# Mutations in an antibody Fv directed at a TIGR00725 family protein

One loop glutamate stood out on the target, a TIGR00725 family protein: three side chains of the starting antibody Fv converged on it to form hydrogen bonds. All structures described here were generated by modelling, and the effects on binding were predicted from them rather than measured.

Target sequence: MRVSLIGGGSVPPETAATAERVGRLAGERGHTLVCGGLGGVMEAACRGARDAGGETVGILPTADPADANEFVTTPVATGLGHARNALVPLNGDAVVAVDGGPGTLSELGFALVFDRPVAGLDTHAVDGVEACDSAAEALAYVEDVVGRP

Starting Fv: VH: DVQLQESGPSLVKPSQTLSLTCSVTGDTSLVRKVSWIRKFPGNRLEYMGYVTYQGTTYYNPSLKSRISITRDTSKNQYYLDLNSVTTEDTATYYCANLQKGYWGQGTLVTVSA VL: DIVLTQSPATLSVTPGNSVSLSCRASQSIYTDLHWYQQKSHESPRLLIKAAEYLASGIPSRFSGSGSGTDFTLSINSVETEDFGMYFCQQSGSVVRTFGGGTKLEIK

Computed backbone of the complex, before any changes:
């Protein structure tokens, strides 16, 4: 399936390590990682997915595909600025959120409007976001919910 | 500033149900998942399971259908029920939020005839 | 289940010396390993998250390292308050497990 990964563009090393673990597990389990294509959580998750041989899609706010982090396999330039935030959850079957500021909160809101399953790792406390405390739990949750009839 | 505290009986007879309450006080919005862990005599720790704010549960397969973890959101309380206990269930029981590293003080429960 | 094997079971040390505690996982858990301290009559205290990251309020004399199956907790210049039990705990699977513990005691 496609797993949208959302989170901050500049984060502490521990937060980046969490995101990398999510990306690695997603890649190992044959999922495509979808993200905003920039730094921080997005870059760390793409790095993890690539280390596991997974595909990564970066949906960029800018008009230049070269703005993507080095671990994005398929950059998609949009030129939409903040409006791009809706496209990240829209293009996933499920969402995993790691940490994050106002941009992450907007993406969480869109994920819930789009009825996407959402697993949270140290992110905003929002109704509809499943509180997880490991990458394994987050992926197990979203895989379970997406696999329901 | 969050405090977790276990409460319940310190002595339970074999074949009965062990029932414990975890009360969360302080900034309760910081606790959206509660886990139960027990420590046996001899210092072995066992993860028992969790319940989330949304009501999703996970139970350690070793405890199978004996365990139930529930919550009451209006009271900020989380409950552990362990059915059909034996002397092997004698342990110190903890509730915890592992994400934030918050642990209750632990409560010793002895299962004895 | 992922089995965590801690060694040694007991470690005697003179305060001021440095020690290392070992935790080995039965299968790769990448860096999903955490270290706890538990003193007598106290709750477990989180020391190290995700193999190497100090938890809030933990002294810098504690450090963690490792990935995959082999992990180490190091205590530089052990202080008298450091004596007690040390446990590793993995989150590489949804079924969390703990190691058997290492007792750190005064020599």
């Amino acid at each position: 399936m496609r797993v949208s990964l959302i989170g901050g563009g500049s984060v502490p090393p521990e937060t980046a390590a969490t995101a990398e673990r999510v990306g690695r597990l997603a890649g190992e389990r044959g999922h495509t990682l979808v993200c905003g294509g920039l730094g921080g959580v997005m870059e760390a998750a793409c790095r993890g997915a690539r280390d596991a041989g997974g595909e990564t899609v970066g949906i960029l706010p800018t008009a230049d595909p070269a703005d993507a982090n080095e671990f994005v396999t398929t950059p998609v330039a949009t030129g939409l600025g903040h409006a791009r935030n809706a496209l990240v959850p829209l293009n996933g079957d499920a969402v995993v959120a790691v940490d994050g500021g106002p941009g992450t909160l907007s993406e969480l809101g869109f994920a819930l409007v789009f009825d996407r399953p959402v697993a949270g790792l140290d992110t905003h406390a929002v109704d509809g976001v499943e509180a997880c405390d490991s990458a394994a739990e987050a992926l197990a949750y979203v895989e379970d919910v997406v696999g329901r009839p | 500033d969050v405090q977790l505290q276990e409460s319940g009986p310190s002595l339970v007879k074999p074949s009965q149900t062990l029932s414990l309450t975890c009360s969360v006080t302080g900034d309760t919005s910081l606790v959206r998942k509660v886990s139960w862990i027990r420590k046996f005599p001899g210092n072995r720790l066992e993860y028992m399971g969790y319940v989330t704010y949304q009501g999703t549960t996970y139970y350690n397969p070793s405890l199978k259908s004996r365990i139930s973890i529930t919550r009451d959101t209006s009271k900020n309380q989380y409950y552990l029920d362990l059915n059909s206990v034996t002397t092997e269930d004698t342990a110190t029981y903890y509730c915890a939020n592992l994400q934030k590293g918050y642990w209750g003080q632990g409560t010793l429960v002895t299962v004895s005839a | 289940d992922i089995v965590l094997t801690q060694s040694p079971a007991t470690l005697s040390v003179t305060p001021g010396n440095s020690v290392s505690l070992s935790c080995r996982a039965s299968q790769s858990i990448y860096t999903d390993l955490h270290w706890y301290q538990q003193k007598s009559h106290e709750s477990p205290r989180l020391l190290i998250k995700a193999a190497e990251y100090l938890a809030s309020g933990i002294p810098s004399r504690f450090s963690g390292s490792g990935s995959g199956t082999d992990f180490t907790l190091s205590i530089n210049s052990v202080e008298t308050e450091d004596f007690g039990m040390y446990f590793c705990q993995q989150s590489g699977s949804v079924v969390r497990t703990f190691g058997g513990g290492t007792k750190l005691e005064i020599k």

Binder residues are marked HC (heavy chain) or LC (light chain), and unmarked residues belong to the target. Numbering runs sequentially along each chain and follows no antibody scheme.

That glutamate, Glu130, was held by HC Thr52, HC Gln54 and HC Thr56. Nearby, Asp127, Asp133 and Glu137 formed salt bridges with basic binder residues, while the light chain covered a helix bearing Glu14 and Arg21. Each mutant was compared with the incumbent, the best design up to that point.

## Serine in place of HC Tyr50, glutamate in place of LC Val94

HC Tyr50 in CDR-H2 grazed Glu137, against which LC Val94 in CDR-L3 packed. This mutant was predicted to fall far short of the incumbent. The serine kept no steady contact, the glutamate lay against Ala140, and HC Gln99 lost its hydrogen bond to Asp122. Repulsion from Glu137 and loss of the aromatic ring were both plausible causes.

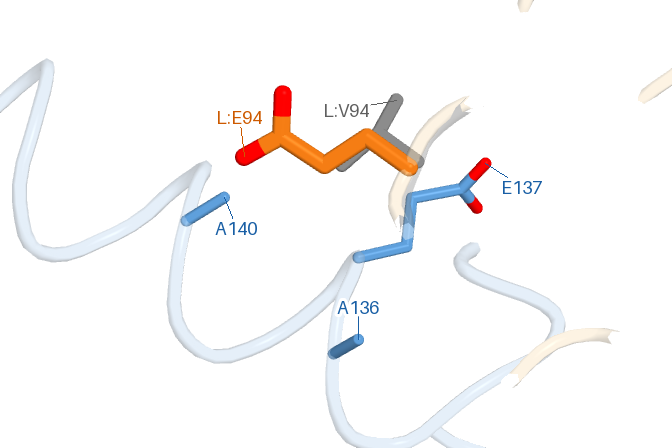
Glutamate (orange) in place of LC Val94 (gray), with target residues Ala136, Glu137 and Ala140 (blue). Each close-up shows one of several predicted models, with close polar atoms joined by dashes; the text goes by what most predictions agree on, which may be fewer bonds.

## Isoleucine in place of HC Tyr53, glycine in place of LC Ser91

Both original residues made marginal contacts, HC Tyr53 in CDR-H2 with Asp127, and LC Ser91 in CDR-L3 with Ser134 and Ala136. There was reason to expect much weaker binding from the pair of mutations. The mutant could not be placed reliably on the target. Such light contacts did not explain the loss, though either loop may have changed shape.

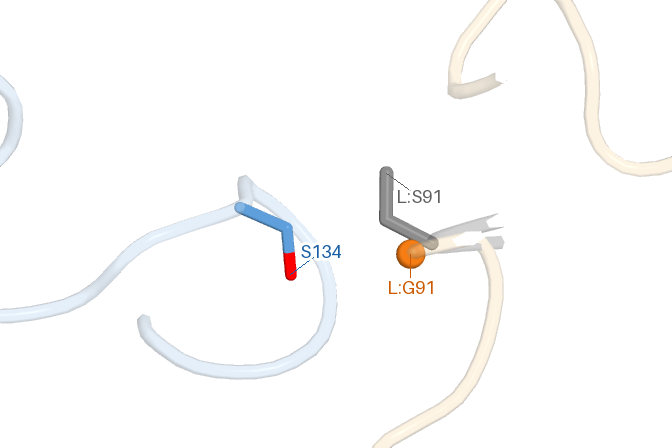
Glycine in place of LC Ser91, with Ser134.

## Serine in place of HC Thr56, glutamine in place of LC Tyr53

HC Thr56 in CDR-H2 hydrogen-bonded to Glu130 and rested against it, while LC Tyr53 in CDR-L2 covered Pro13, Glu14 and Ala17. Predicted affinity stood far below the incumbent's, and no dependable pose emerged. A flexible, polar glutamine would probably cover the helix less well than a ring, although loss of the threonine's methyl group may have contributed.

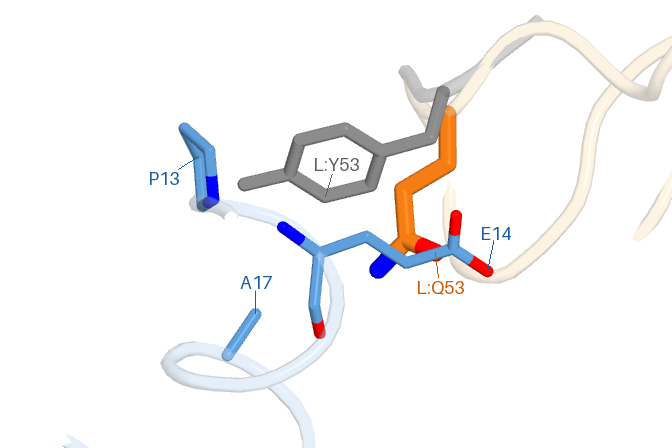
Glutamine in place of LC Tyr53, overlaid on the earlier pose, with Pro13, Glu14 and Ala17.

## Isoleucine in place of HC Thr56, alanine in place of LC Lys49

HC Thr56 offered its hydroxyl to Glu130, and the framework residue LC Lys49 formed a salt bridge with Glu14. Of the two designs, the incumbent was by far the better predicted binder. The mutant's placement was uncertain. Neither nonpolar replacement could preserve its predecessor's polar interaction, but this comparison alone could not apportion the cost.

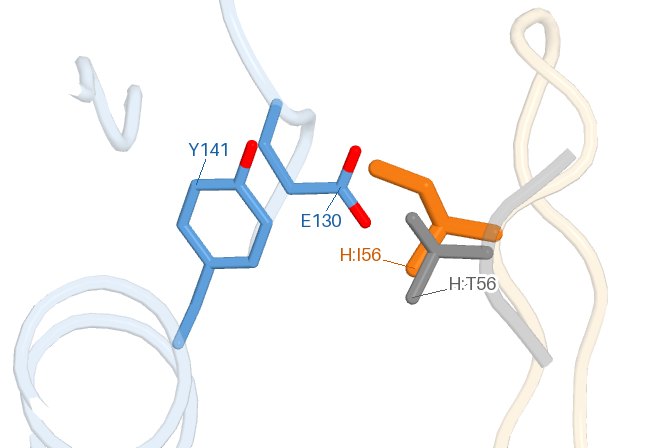
Isoleucine in place of HC Thr56, overlaid on the earlier pose, with Glu130 and Tyr141.

## Serine in place of HC Thr52

HC Thr52 in CDR-H2 both pressed against Glu130 and hydrogen-bonded to it. With this single mutation, predicted binding was enhanced, and the mutant became the incumbent. Serine kept the hydrogen bond and gave up the packing. The hydroxyl therefore seemed to be the useful part, and the methyl group may have crowded the glutamate.

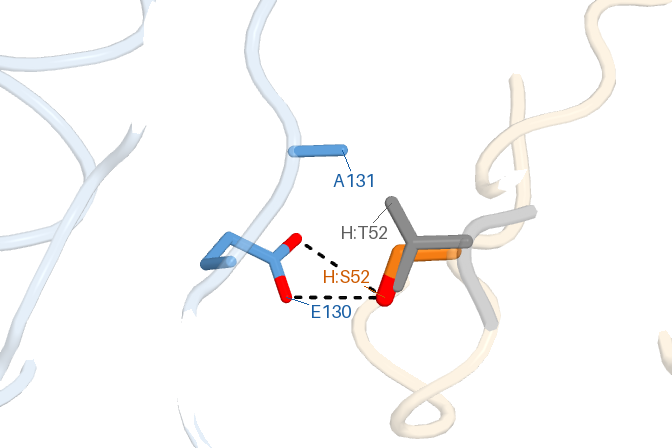
Serine in place of HC Thr52, with Glu130 and Ala131.

## Leucine in place of HC Lys33, arginine in place of HC Gln54

HC Lys33 in CDR-H1 formed salt bridges with Asp133 and Glu137, while HC Gln54 in CDR-H2 hydrogen-bonded to Glu130 and the backbone of Gly128. In the predictions, the mutant underperformed the incumbent by a wide margin. No reliable binding mode was found. Leucine could not pair with the two carboxylates, and arginine, despite its suitable charge, may have been too long for the glutamine's position.

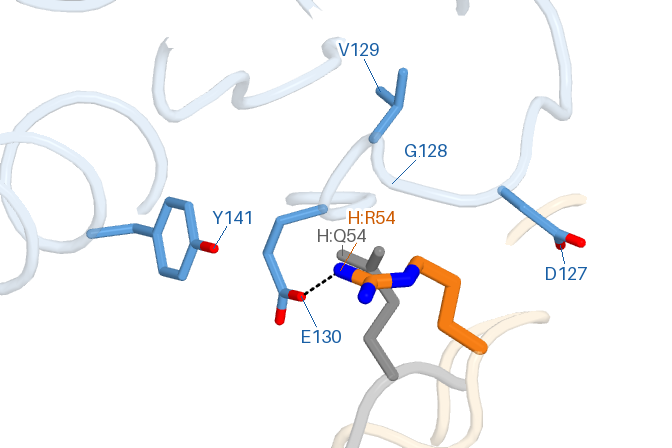
Arginine in place of HC Gln54, with Asp127, Gly128, Val129, Glu130 and Tyr141.

## Lysine in place of HC Tyr53

HC Tyr53 only brushed Asp127. The mutation was expected to weaken binding, and the incumbent stayed. Despite the nearby carboxylate, lysine found no steady partner. Together with the earlier isoleucine mutant, this suggested that the ring might support CDR-H2 in a way its target contacts did not reveal.

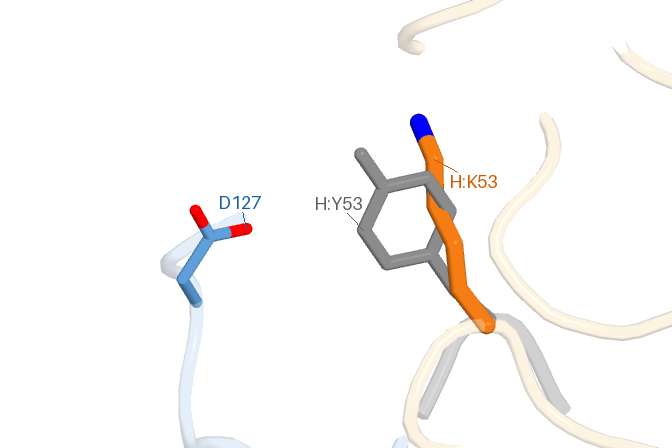
Lysine in place of HC Tyr53, with Asp127.

## Histidine in place of HC Arg32, leucine in place of LC Val94

HC Arg32 in CDR-H1 lay against Ala125 and formed a salt bridge with Asp127, and LC Val94 touched Glu137. Computed affinity fell far below that of the incumbent. Histidine contacted Ala131 instead, while leucine remained against Glu137. HC Tyr50 gained a hydrogen bond to Glu137, but HC Gln54 lost its bond to Glu130. The missing salt bridge was a likely cause, histidine being shorter and mostly neutral, although the leucine was not tested alone.

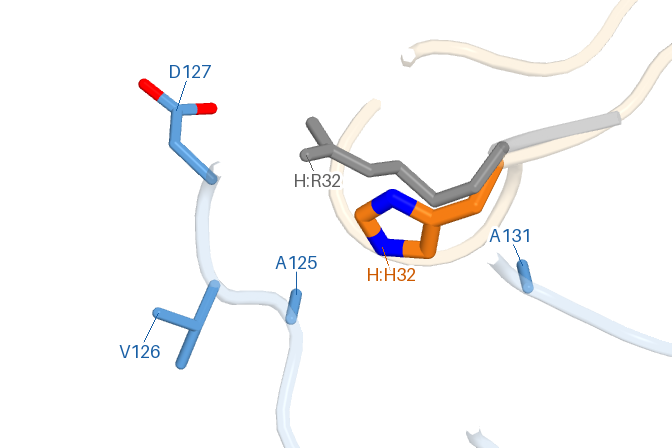
Histidine in place of HC Arg32, with Ala125, Val126, Asp127 and Ala131.

## Phenylalanine in place of HC Tyr50, isoleucine in place of HC Thr56

In the incumbent, HC Tyr50 rested on Glu137, and HC Thr56 hydrogen-bonded to Glu130 while touching both it and Tyr141. Neither design emerged as the better predicted binder, so the mutations were not kept. Both replacements preserved the packing, and HC Lys33 gained a hydrogen bond to the Ala131 backbone. The two hydroxyls thus seemed dispensable here, which cast suspicion on the loss of LC Lys49 in the earlier mutant carrying this isoleucine.

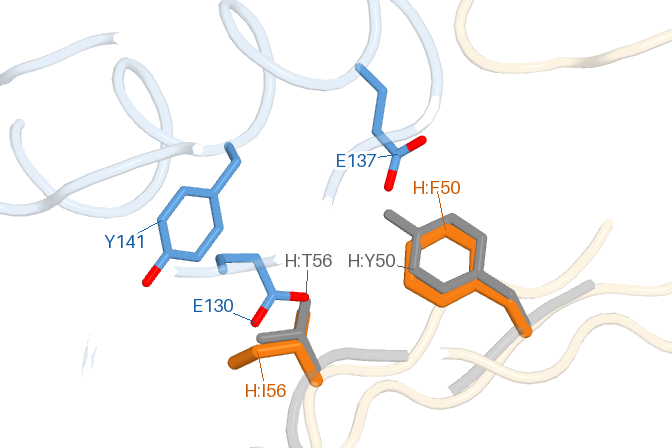
Isoleucine in place of HC Thr56 and phenylalanine in place of HC Tyr50, with Glu130, Glu137 and Tyr141.

## Asparagine in place of LC Asp32, aspartate in place of LC Ser91

LC Asp32 in CDR-L1 formed a salt bridge with Arg21, whereas LC Ser91 scarcely reached Ser134 and Ala136. With both mutations applied, modelled binding improved, and both were carried forward. The asparagine only grazed Arg21, and the new aspartate packed against Ser134. Asp133 lost its packing with HC Lys33 and its salt bridge with LC Arg96. The closer fit at Ser134 may have helped, but the contacts did not readily explain the gain.

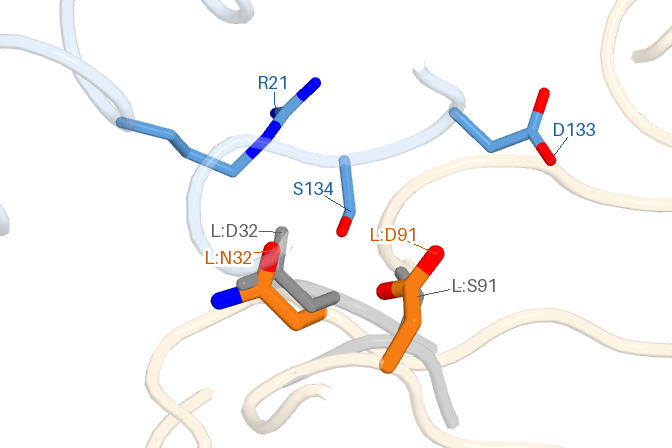
Aspartate in place of LC Ser91 and asparagine in place of LC Asp32, with Arg21, Asp133 and Ser134.

## Arginine in place of HC Gln99, phenylalanine in place of LC Tyr53

HC Gln99 in CDR-H3 hydrogen-bonded to Asp122 and, through its own backbone, to Asp133. LC Tyr53 lay across Pro13, Glu14 and Ala17. The mutant was predicted to outperform the incumbent and replaced it.

Arginine formed a salt bridge with Asp122, hydrogen-bonded to Thr18 and the Asp133 backbone, and packed against Asp133. Phenylalanine kept the helix contacts. Elsewhere, HC Lys33 packed against Asp133 again and LC Val94 against Glu137, while HC Thr56 left Tyr141. The new charge pair probably outweighed the arginine's proximity to the like-charged Arg21, although the two mutations were not separated.

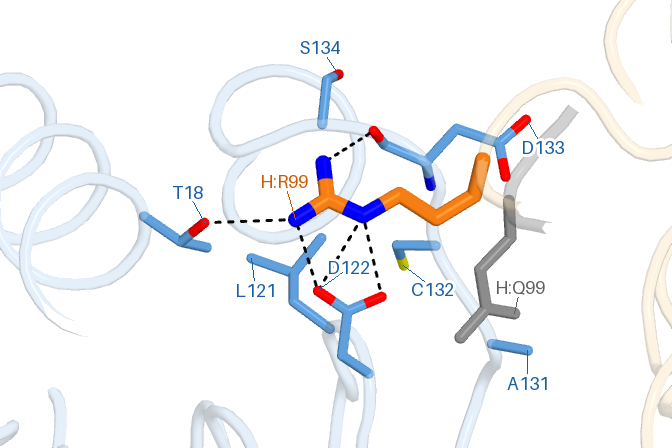
Arginine in place of HC Gln99, with target residues including Thr18, Asp122 and Asp133.

## Tryptophan in place of HC Tyr50, isoleucine in place of HC Leu98

HC Tyr50 sat against Glu137, and HC Leu98 in CDR-H3 skimmed Asp133. Binding was expected to be neither stronger nor weaker, and the incumbent was retained. Each replacement reproduced its predecessor's contact, suggesting that HC position 50 accepted aromatic rings of different sizes.

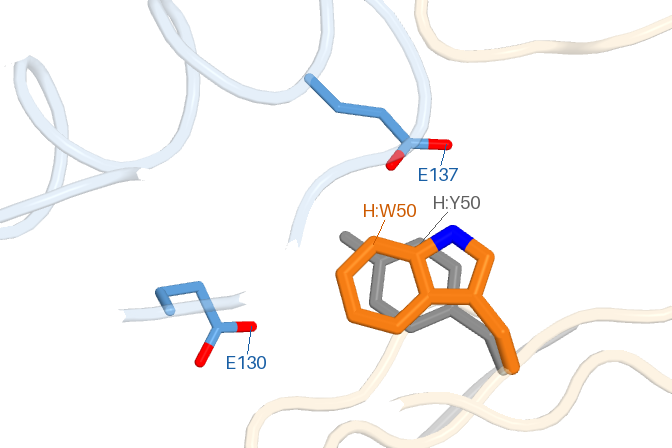
Tryptophan in place of HC Tyr50, with Glu130 and Glu137.

## Phenylalanine in place of HC Leu98, aspartate in place of LC Ser93

HC Leu98 made only glancing contact with Asp133, as did LC Ser93 in CDR-L3 with Ala136. Predicted affinity stood about level with the incumbent's, and neither mutation was kept. Phenylalanine packed against Asp133 and HC Arg99 against Asp122, while the aspartate remained peripheral. The added packing apparently counted for little, or was offset by extra negative charge near an acidic surface.

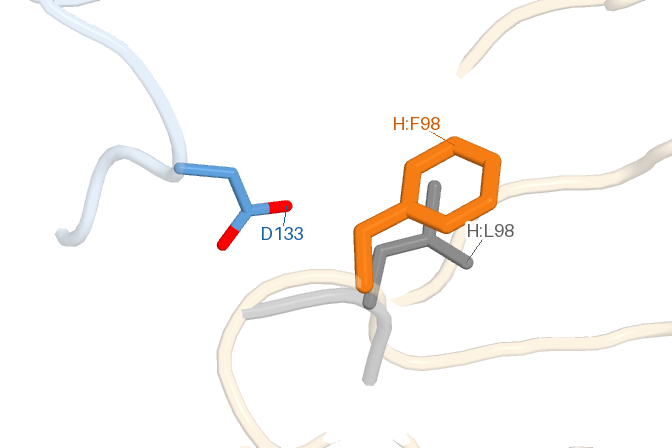
Phenylalanine in place of HC Leu98, with Asp133.

## Aspartate in place of LC Asn32, threonine in place of LC Ser93

LC Asn32 lightly touched Arg21, and LC Ser93 lay at the edge of Ala136. Of the two designs, the mutant was the better predicted binder, and it became the incumbent. The restored aspartate regained its packing and salt bridge with Arg21, while threonine stayed marginal. HC Tyr50 gained a hydrogen bond to Glu137 as LC Val94 lost its packing there. The salt bridge was the likeliest explanation, though a contribution from threonine could not be excluded.

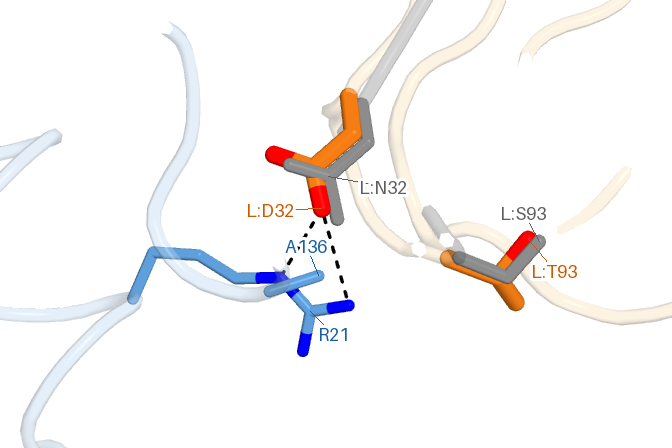
Aspartate in place of LC Asn32 and threonine in place of LC Ser93, with Arg21 and Ala136.

## The resulting design and the preferences of the site

This last mutant was the best overall, with a confidently modelled interface and far better predicted binding than the starting Fv. It differed from the start by HC Ser52, HC Arg99, LC Phe53, LC Asp91 and LC Thr93.

Final Fv: VH: DVQLQESGPSLVKPSQTLSLTCSVTGDTSLVRKVSWIRKFPGNRLEYMGYVSYQGTTYYNPSLKSRISITRDTSKNQYYLDLNSVTTEDTATYYCANLRKGYWGQGTLVTVSA VL: DIVLTQSPATLSVTPGNSVSLSCRASQSIYTDLHWYQQKSHESPRLLIKAAEFLASGIPSRFSGSGSGTDFTLSINSVETEDFGMYFCQQDGTVVRTFGGGTKLEIK

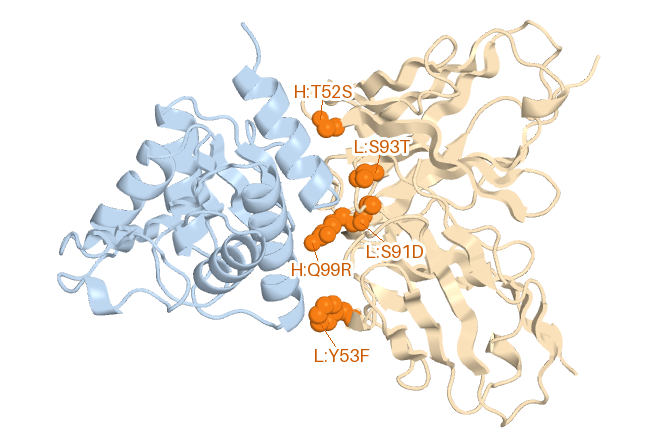
The final complex, with the target pale blue, the binder pale orange and side chains that differ from the start as orange spheres.

The predictions favored long basic side chains facing the target's acids: HC Arg32 at Asp127, HC Arg99 at Asp122, HC Lys33 and LC Arg96 at Asp133 and Glu137, and LC Lys49 at Glu14. Around Glu130 they favored neutral hydrogen-bond donors, namely a small serine at HC 52 and glutamine at HC 54, while HC 56 accepted threonine or isoleucine. Aromatic rings suited HC 50, HC 53 and LC 53. The best design also set LC Asp32 against Arg21 and LC Asp91 against Ser134, and it retained the unvaried LC Tyr30 across Arg21, Arg24 and Glu28. HC 98 and LC 93 appeared tolerant.

The predictions argued against removing the basic residues of CDR-H1 or LC Lys49, exchanging the tested rings for nonaromatic side chains, or placing an acid at LC 94, although most of this evidence came from paired mutations. Positive charge alone was not enough on this acidic surface, and appeared to be favored only where the side chain could reach a specific carboxylate.